# Minibinder variants against a Chlamydiia FAS1 domain-containing protein

Target, a FAS1 domain-containing protein from Chlamydiia: MPYTLILLFIISFISRLNATETTEPQISTNALPSASPHFDSLPKEHPELSTFVLLVNKAELKDLFNGTGPFTVFAPTDEAFKKLGQKKLDELMKPEKRDELSEILLYHVIPGKYLSKSLKSKEASTINGKPITITIEDNAVMINKAKILKTDIVGPNGVIHEIDTVLIP

Starting minibinder, 68 residues: MSEEEIRELVREFMREREQAKSPTDIYKLFMRLMEENNLSEEERERFFERYEEALKEKRRRKRRRRRQ

Predicted structure:
């Protein structure tokens, strides 16, 4: 079965779409990375974010990362969730607390793509609707009282910065 | 999309946002609005700027009411 004939037909069809993506077999960037499972695979490269990923999935918010953004996410590490305490974490995992969990998680998200070099001391509005305060210090960037630990985890849907404390609205 | 059209879109979003019962509703409204309007990157940036201004004004009004 000659796959080269199939490829030639595909290239000819695409050139009629008047898209800036043209003939050469570029990776399928036209669909954008909509098929990127980067959020669900995030714990593979960043195991310290495993609790955050679990909670986002529990709250049914993973579509936040499916390419409609971009968004900037301040993701607490597993150590940050340990500071919150197991009792509180267990409570947030209950199905009847899903709305409260969502309010907390969406307080960690601002619209727009802000790499670490783009962060400025200011007040920023979260998806939750309540503000956070970004403070640039000599040796630290603070989100409210949380310290950024790791920056610029870039995905197709936005940017993640790791923080050491859970943000509570 | 013109600057006036962006402002109108923000006003519409803010009116619908008032009907939201939770941050999850706000999130879904945001996703729907972006999909329906097919905004370019530049148009999204202008929308975010006007949206931030509208949220700050709403928060300022709410704080004044609490002090009363």
């Amino acid at each position: 079965m000659p796959y080269t004939l199939i490829l030639l037909f595909i290239i000819s069809f695409i050139s009629r779409l008047n898209a800036t993506e043209t003939t050469e077999p570029q990776i399928s960037t036209n669909a954008l990375p909509s098929a990127s499972p980067h959020f669900d695979s995030l714990p593979k490269e960043h195991p310290e974010l495993s609790t955050f990923v679990l909670l986002v999935n529990k709250a049914e918010l993973k579509d936040l990362f499916n390419g409609t953004g971009p968004f900037t996410v301040f993701a607490p590490t597993d150590e940050a969730f340990k500071k919150l305490g197991q009792k509180k974490l267990d409570e947030l995992m209950k199905p009847e607390k899903r709305d409260e969990l969502s309010e907390i998680l969406l307080y960690h998200v601002i619209p727009g793509k802000y790499l670490s070099k783009s962060l400025k001391s200011k007040e920023a509005s979260t998806i939750n609707g309540k503000p956070i305060t970004i403070t640039i210090e000599d040796n630290a960037v603070m989100i409210n009282k949380a310290k950024i630990l790791k920056t610029d985890i870039v995905g197709p849907n936005g940017v993640i910065h790791e923080i050491d404390t859970v943000l509570i609205p | 999309m013109s600057e006036e059209e962006i402002r109108e879109l923000v006003r519409e979003f803010m009116r619908e946002r008032e009907q939201a019962k939770s941050p999850t509703d706000i999130y879904k409204l945001f996703m729907r609005l972006m999909e329906e309007n097919n905004l370019s990157e530049e148009e999204r940036e202008r929308f975010f700027e006007r949206y931030e201004e509208a949220l700050k004004e709403k928060r300022r009004r709410k704080r004044r009411r609490r002090r009363q």

## The site

The binder engaged the target through its second and third helices. On helix 2, Pro23, Thr24 and Tyr27 met a helical surface that included target Leu61, Leu64, Ser102 and Leu106. Helix 3 ran from the target's Gly69 loop past Pro111, covered by binder Phe48, to a strand bearing Ser125 and Glu123, where binder Arg59 formed a salt bridge.

All structures and binding outcomes described here were computed, and none was measured. Each variant was made from the best design up to that point, called the parent, and compared with it.

## The helix 2 face and the Glu123–Ser125 strand

Phe30Asp replaced a helix 2 residue that had no consistent contact with the target. Introducing it gave a decline in predicted binding, and the starting design remained the parent. The variant could not be placed reliably on the target. A carboxylate may be poorly tolerated near the nonpolar target residues Phe71 and Pro111, where it would shed water without gaining a partner.

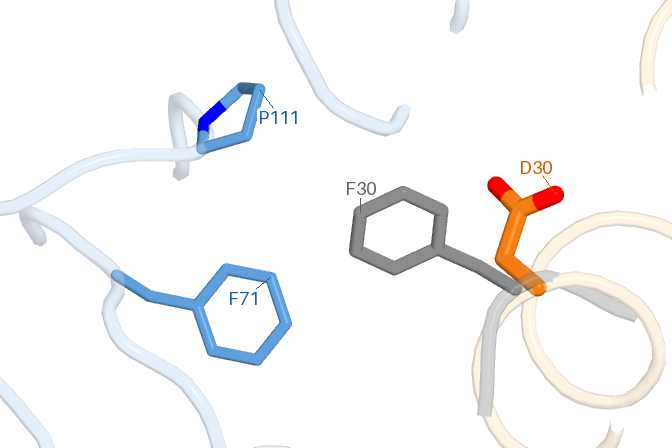
Phe30Asp near target Phe71 and Pro111, with the old side chain in gray, the new one in orange and target residues in blue. In every panel, a dashed line is a polar contact in that particular model; the text goes by what most predictions agree on, which may be fewer bonds.

Met31Leu altered the next residue, which only grazed target Asp63, Thr68 and Phe71. After this mutation, the binder was predicted to hold the target about as tightly as the parent, which was retained. Leu31 made no lasting contact, suggesting that the methionine's marginal contacts had contributed little.

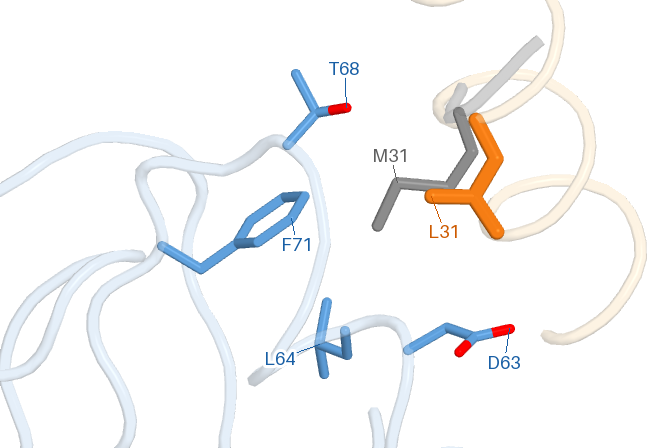
Met31Leu with target Asp63, Leu64, Thr68 and Phe71.

Tyr27Leu/Glu52Asp changed both helices. Tyr27 had rested against target Leu61, Leu64 and Leu106 and hydrogen-bonded to the Leu64 backbone, while Glu52 lay against target Ser125 and bonded to its backbone and side chain. The pair was predicted to preserve affinity and was not adopted. Leu27 touched only Leu64, and Asp52 kept both hydrogen bonds. The contacts do not explain why losing the tyrosine's broader reach had no apparent cost.

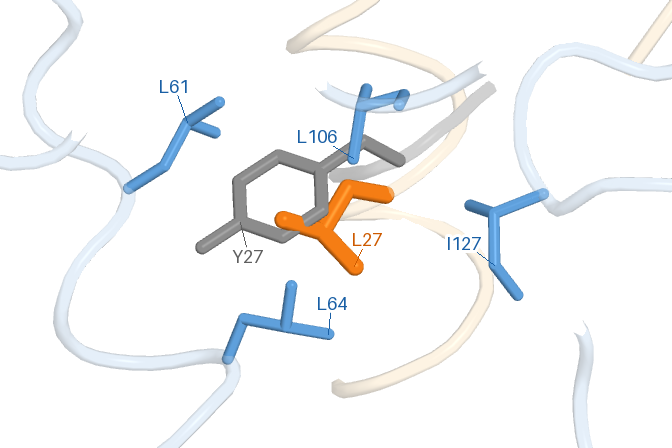
Tyr27Leu with target Leu61, Leu64, Leu106 and Ile127, the old binder superimposed on the new pose.

Lys56Asn removed a helix 3 charge that brushed target Glu123. With it applied, modelled binding persisted essentially unchanged, and the parent stood. Asn56 brushed target Ser125 instead, consistent with a peripheral position.

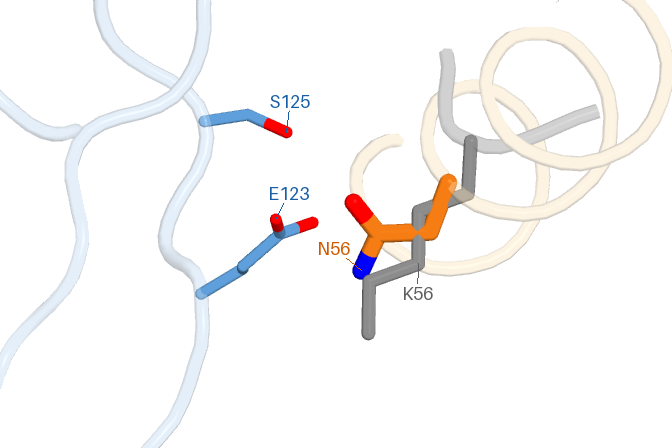
Lys56Asn with target Glu123 and Ser125.

## Around target Ser102 and Lys113

Thr24Arg/Glu45Gln replaced a helix 2 threonine hydrogen-bonded to target Ser102 and a helix 3 glutamate with no regular partner. Introducing the pair improved predicted binding, and this variant became the parent. Arg24 kept the Ser102 bond and reached the backbone of target Ala59, although it also approached the like-charged target Arg98. Gln45 bonded to the backbone of target Lys113, and binder Phe30 now sat against target Pro111. The added backbone bonds probably helped, but this variant could not separate the two mutations.

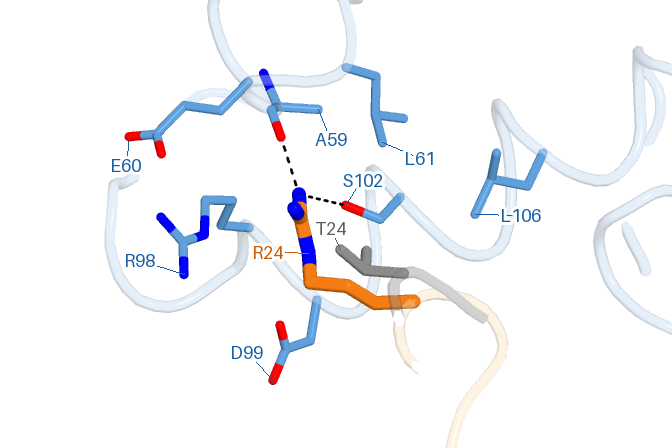
Thr24Arg with target Ala59, Glu60, Leu61, Arg98 and Ser102.

Arg24Gln then exchanged that arginine, with its bonds to Ala59 and Ser102 and its proximity to Arg98, for a neutral amide. The resulting binder was expected to hold the target more loosely than the parent, so Arg24 stayed. Gln24 only skimmed target Ala59, Leu61, Ser102 and Leu106. Binder Tyr27 gained contact with target Asp63, but Phe30 left Pro111. Arginine's length and multiple hydrogen-bond donors apparently outweighed any repulsion from Arg98.

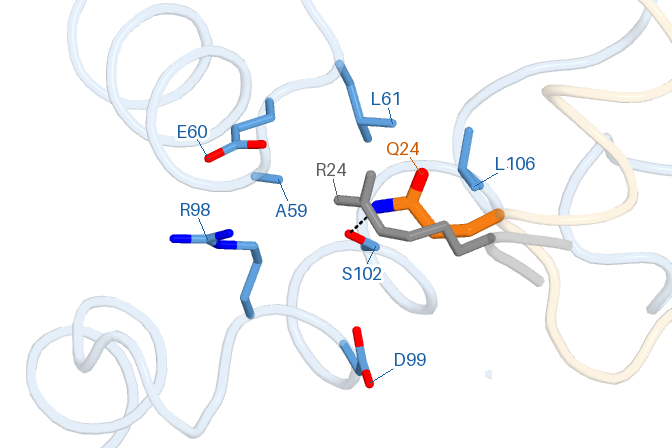
Arg24Gln with target Ala59, Leu61, Arg98, Ser102 and Leu106.

## Contacts at target Ser125 and Thr68

Glu52Gln neutralized the helix 3 residue bonded to the backbone and side chain of target Ser125. It was predicted to enhance affinity and was carried forward. Gln52 kept the backbone bond and lay against the serine, while binder Met31 gained contact with target Phe71 and Leu55 with Ser125. An amide can donate as well as accept hydrogen bonds and is less costly to bury than a carboxylate, which may matter close to target Glu123.

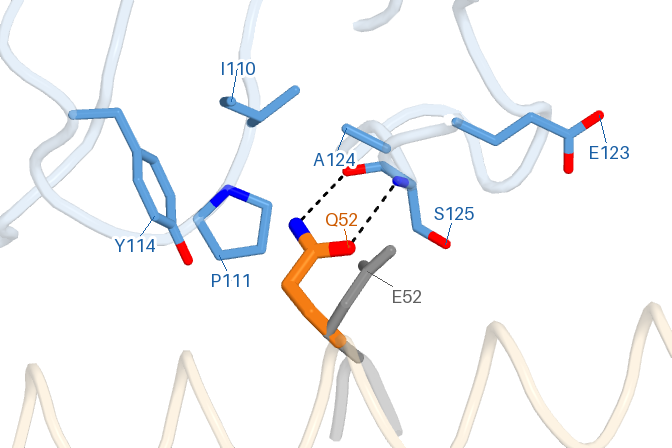
Glu52Gln with target Pro111, Tyr114, Glu123 and Ser125.

Met31Gln put a polar group in place of the methionine now resting on target Phe71. With this mutation, computed binding strengthened, giving a new parent. Gln31 lay against target Thr68 and hydrogen-bonded to its backbone. Binder Pro23 also gained contact with target Ile127, although Arg24 lost its Ser102 bond. The exposed loop backbone probably suited an amide, which could form a bond that neither methionine nor leucine had made.

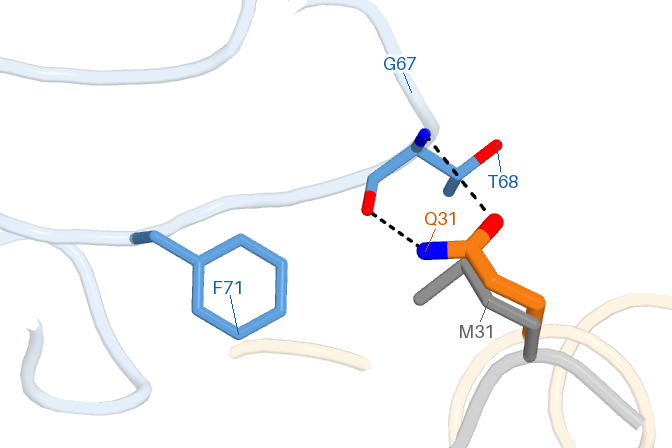
Met31Gln with target Gly67, Thr68 and Phe71.

Pro23Met/Gln31Asn shortened that Thr68-bound amide and replaced the proline that contacted target Glu103, Leu106, Ile127 and Asn128. The pair brought a large decline in predicted binding and was discarded. Met23 lost Ile127, Asn31 scarcely reached Thr68, and binder Gln45 no longer lay against target Lys113. Asparagine may have been too short for the backbone bond, or methionine too bulky, and the effects were not separable.

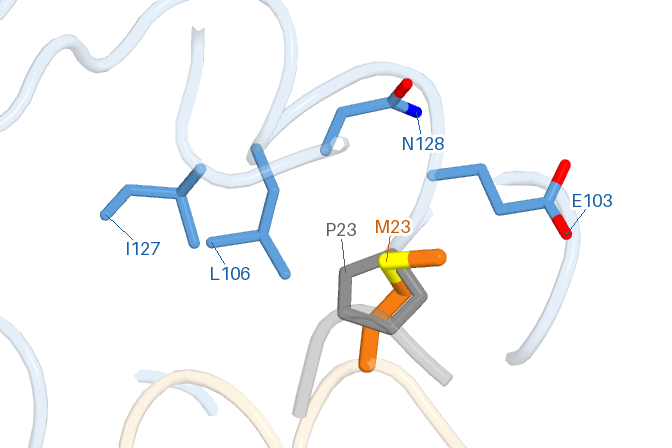
Pro23Met with target Glu103, Leu106, Ile127 and Asn128.

Gln31Ser/Gln45Val/Gln52Leu/Arg59Met replaced four polar contacts. The glutamines had bonded to the target backbone at Thr68, at Lys113, and at Pro111 and Ser125, respectively. Arg59 had paired with target Glu123, bonded to Ser125 and touched Pro131. This variant was predicted to hold the target far more loosely than the parent and was dropped. Ser31 and Met59 had no persistent contacts, while Val45 met target Pro70 and Leu52 met Pro111 and Ser125 without hydrogen bonding. The binder also shifted, moving Pro23 off target Leu106, Ile127 and Asn128 toward Asp99 and Ser102. Together, the polar contacts had probably fixed its position.

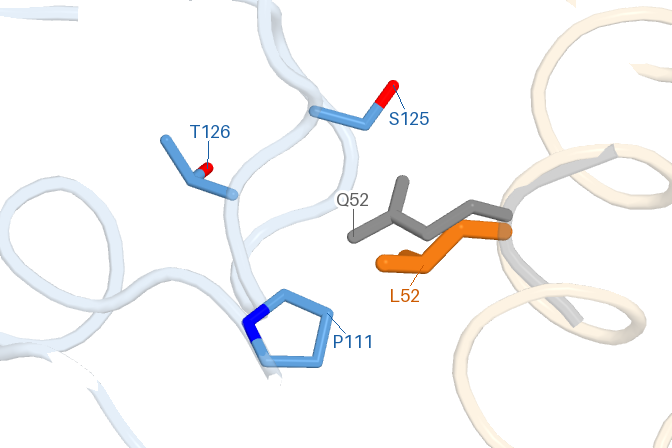
Gln52Leu with target Pro111, Ser125 and Thr126, the old binder superimposed on the new pose.

## Helix 2 and the patch around target Pro111

Pro23Gly removed the ring that sat against target Glu103, Leu106, Ile127 and Asn128. Compared with the parent, it was predicted to enhance affinity, and it was kept. The Gly23 backbone hydrogen-bonded to Glu103, and binder Arg24 recovered its bond to target Ser102. Proline lacks a backbone NH, so glycine likely supplied a donor for the glutamate while leaving room for a close approach.

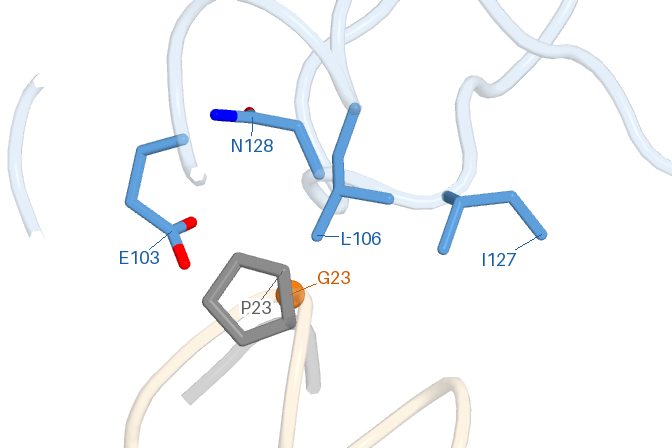
Pro23Gly with target Glu103, Leu106, Ile127 and Asn128.

Phe30Tyr/Glu41Gln/Gln45Leu/Gln52Leu came next. Phe30 had contacted target Pro111 and Ile127, and Glu41 had lightly touched Pro70. Gln45 lay along target Pro70, Gly112 and Lys113, bonding to the Lys113 backbone, and Gln52 bonded to the Ser125 backbone. With all four applied, predicted binding weakened sharply, and the parent was retained. No dependable binding arrangement emerged. Leucine side chains cannot form those hydrogen bonds, and the tyrosine added a hydroxyl at a nonpolar patch, but no single cause could be assigned.

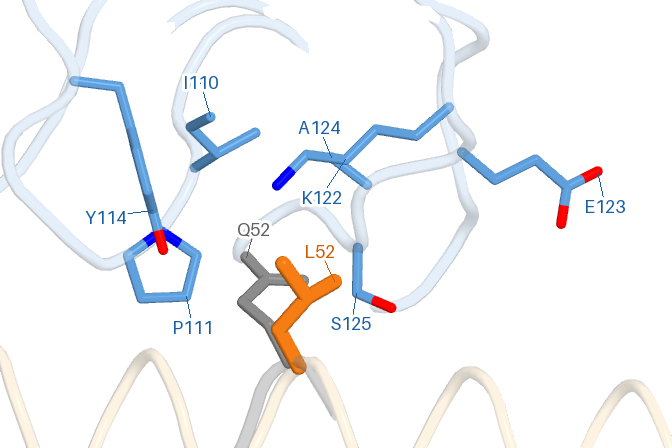
Gln52Leu with target Pro111, Tyr114, Glu123 and Ser125, the variant superimposed on the earlier design's pose.

Phe30Met/Leu33Thr/Lys56Leu/Arg66Gly changed the residue on target Pro111 and Ile127 along with three that had no sustained target contact. The set improved predicted binding and became the parent. Met30 kept both contacts, Leu56 grazed target Glu123, and Thr33 and Gly66 stayed clear of the target. The bond from binder Gln31 to the Thr68 backbone, absent in the preceding parent, returned. A flexible methionine may have fitted the patch more easily, although no mutation could be credited alone.

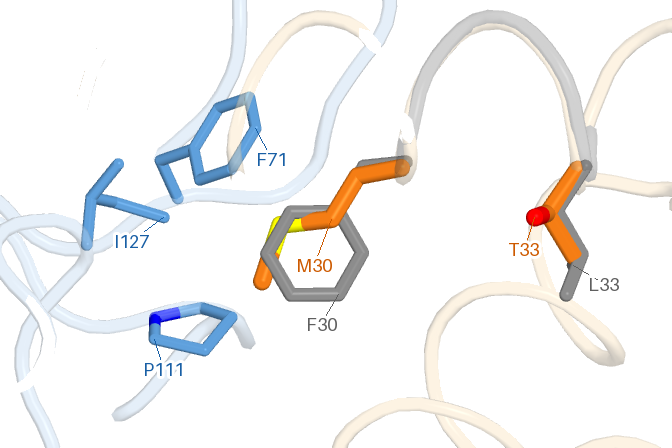
Phe30Met and Leu33Thr with target Phe71, Pro111 and Ile127, the old binder superimposed on the new pose.

Lys28Gly/Met30Arg/Arg32His/Glu35Ala altered four helix 2 residues, of which only Met30, on target Pro111 and Ile127, had a stable contact. The variant was expected to bind far more loosely than the parent and was set aside. Its position on the target could not be modelled with confidence. As with Asp30, a charge at the nonpolar patch was a plausible cause, though glycine at position 28 could also have destabilized the helix.

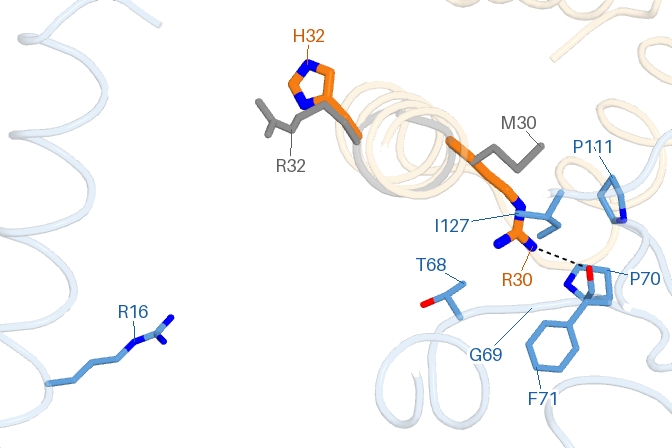
Met30Arg and Arg32His with target Thr68, Pro70, Phe71, Pro111 and Ile127.

Arg32Glu reversed the charge of a helix 2 residue that did not engage the target. It was predicted to preserve affinity, and the parent was unchanged. Glu32 likewise found no partner, so charge at this position appeared unimportant.

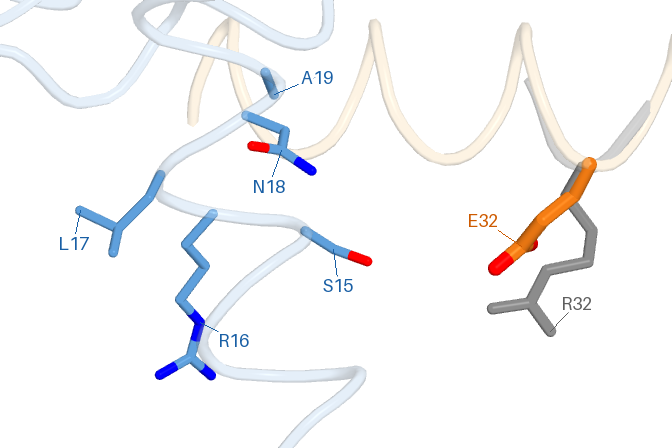
Arg32Glu with target residues Ser15 to Ala19.

Gly23Tyr placed an aromatic ring on the residue whose backbone bonded to target Glu103. When it was applied, modelled binding weakened greatly, and glycine was retained. Tyr23 contacted target Leu106, but the Glu103 bond disappeared. Binder Met30 moved from target Pro111 to Phe71, and Gln31 gained contact with Thr68, while Gln45 left Pro70 and binder Arg17 lost a bond to the target Gly129 backbone. The ring probably crowded the start of helix 2 and disturbed the wider fit.

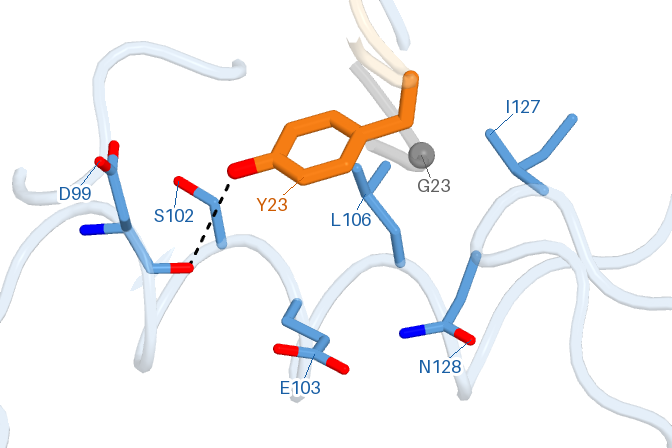
Gly23Tyr with target Ser102, Glu103, Leu106, Ile127 and Asn128.

## The complete interface

The best design was the Phe30Met/Leu33Thr/Lys56Leu/Arg66Gly variant, which also inherited Thr24Arg/Glu45Gln, Glu52Gln, Met31Gln and Pro23Gly. It was predicted to bind far better than the starting design, with a confidently modelled interface.

Final sequence: MSEEEIRELVREFMREREQAKSGRDIYKLMQRTMEENNLSEEERQRFFERYQEALLEKRRRKRRRGRQ

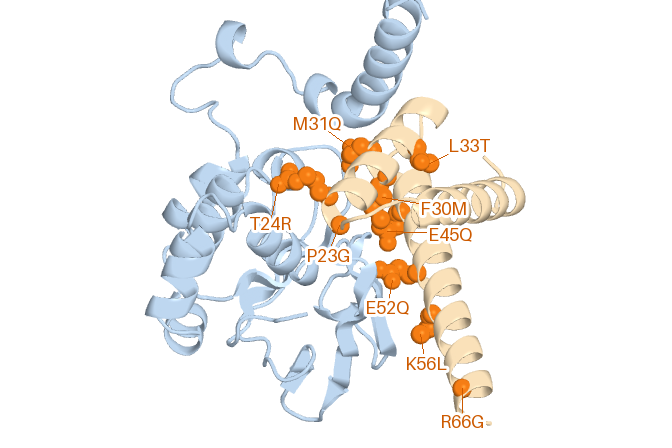
The final complex, with the target in pale blue, the binder in pale orange and side chains that differ from the start as orange spheres.

The predictions favored a nonpolar center surrounded by hydrogen bonds to the target's backbone. At the center, binder Met30, Phe48 and Tyr51 covered target Pro111, and Tyr27 met Leu64 and Phe71, although leucine at position 27 was tolerated alongside Asp52. Around it, the preferred residues were glycine at 23 for target Glu103, arginine at 24 for Ala59, Glu60 and Ser102, and glutamines at 31, 45 and 52 for Thr68, Lys113 and Ser125. Binder Arg17 and Arg44 added backbone bonds at target Gly129 and Gly69, and Arg59 and Arg63 paired with Glu123, though none of these was tested alone. Binder positions 32 and 56 appeared permissive.

The predictions argued against a bulky side chain at position 23, a charge at 30, and glutamine in place of Arg24. On the weaker evidence of combined mutations, they also disfavored shortening Gln31 or exchanging the polar contacts at 45, 52 and 59 for hydrophobic ones.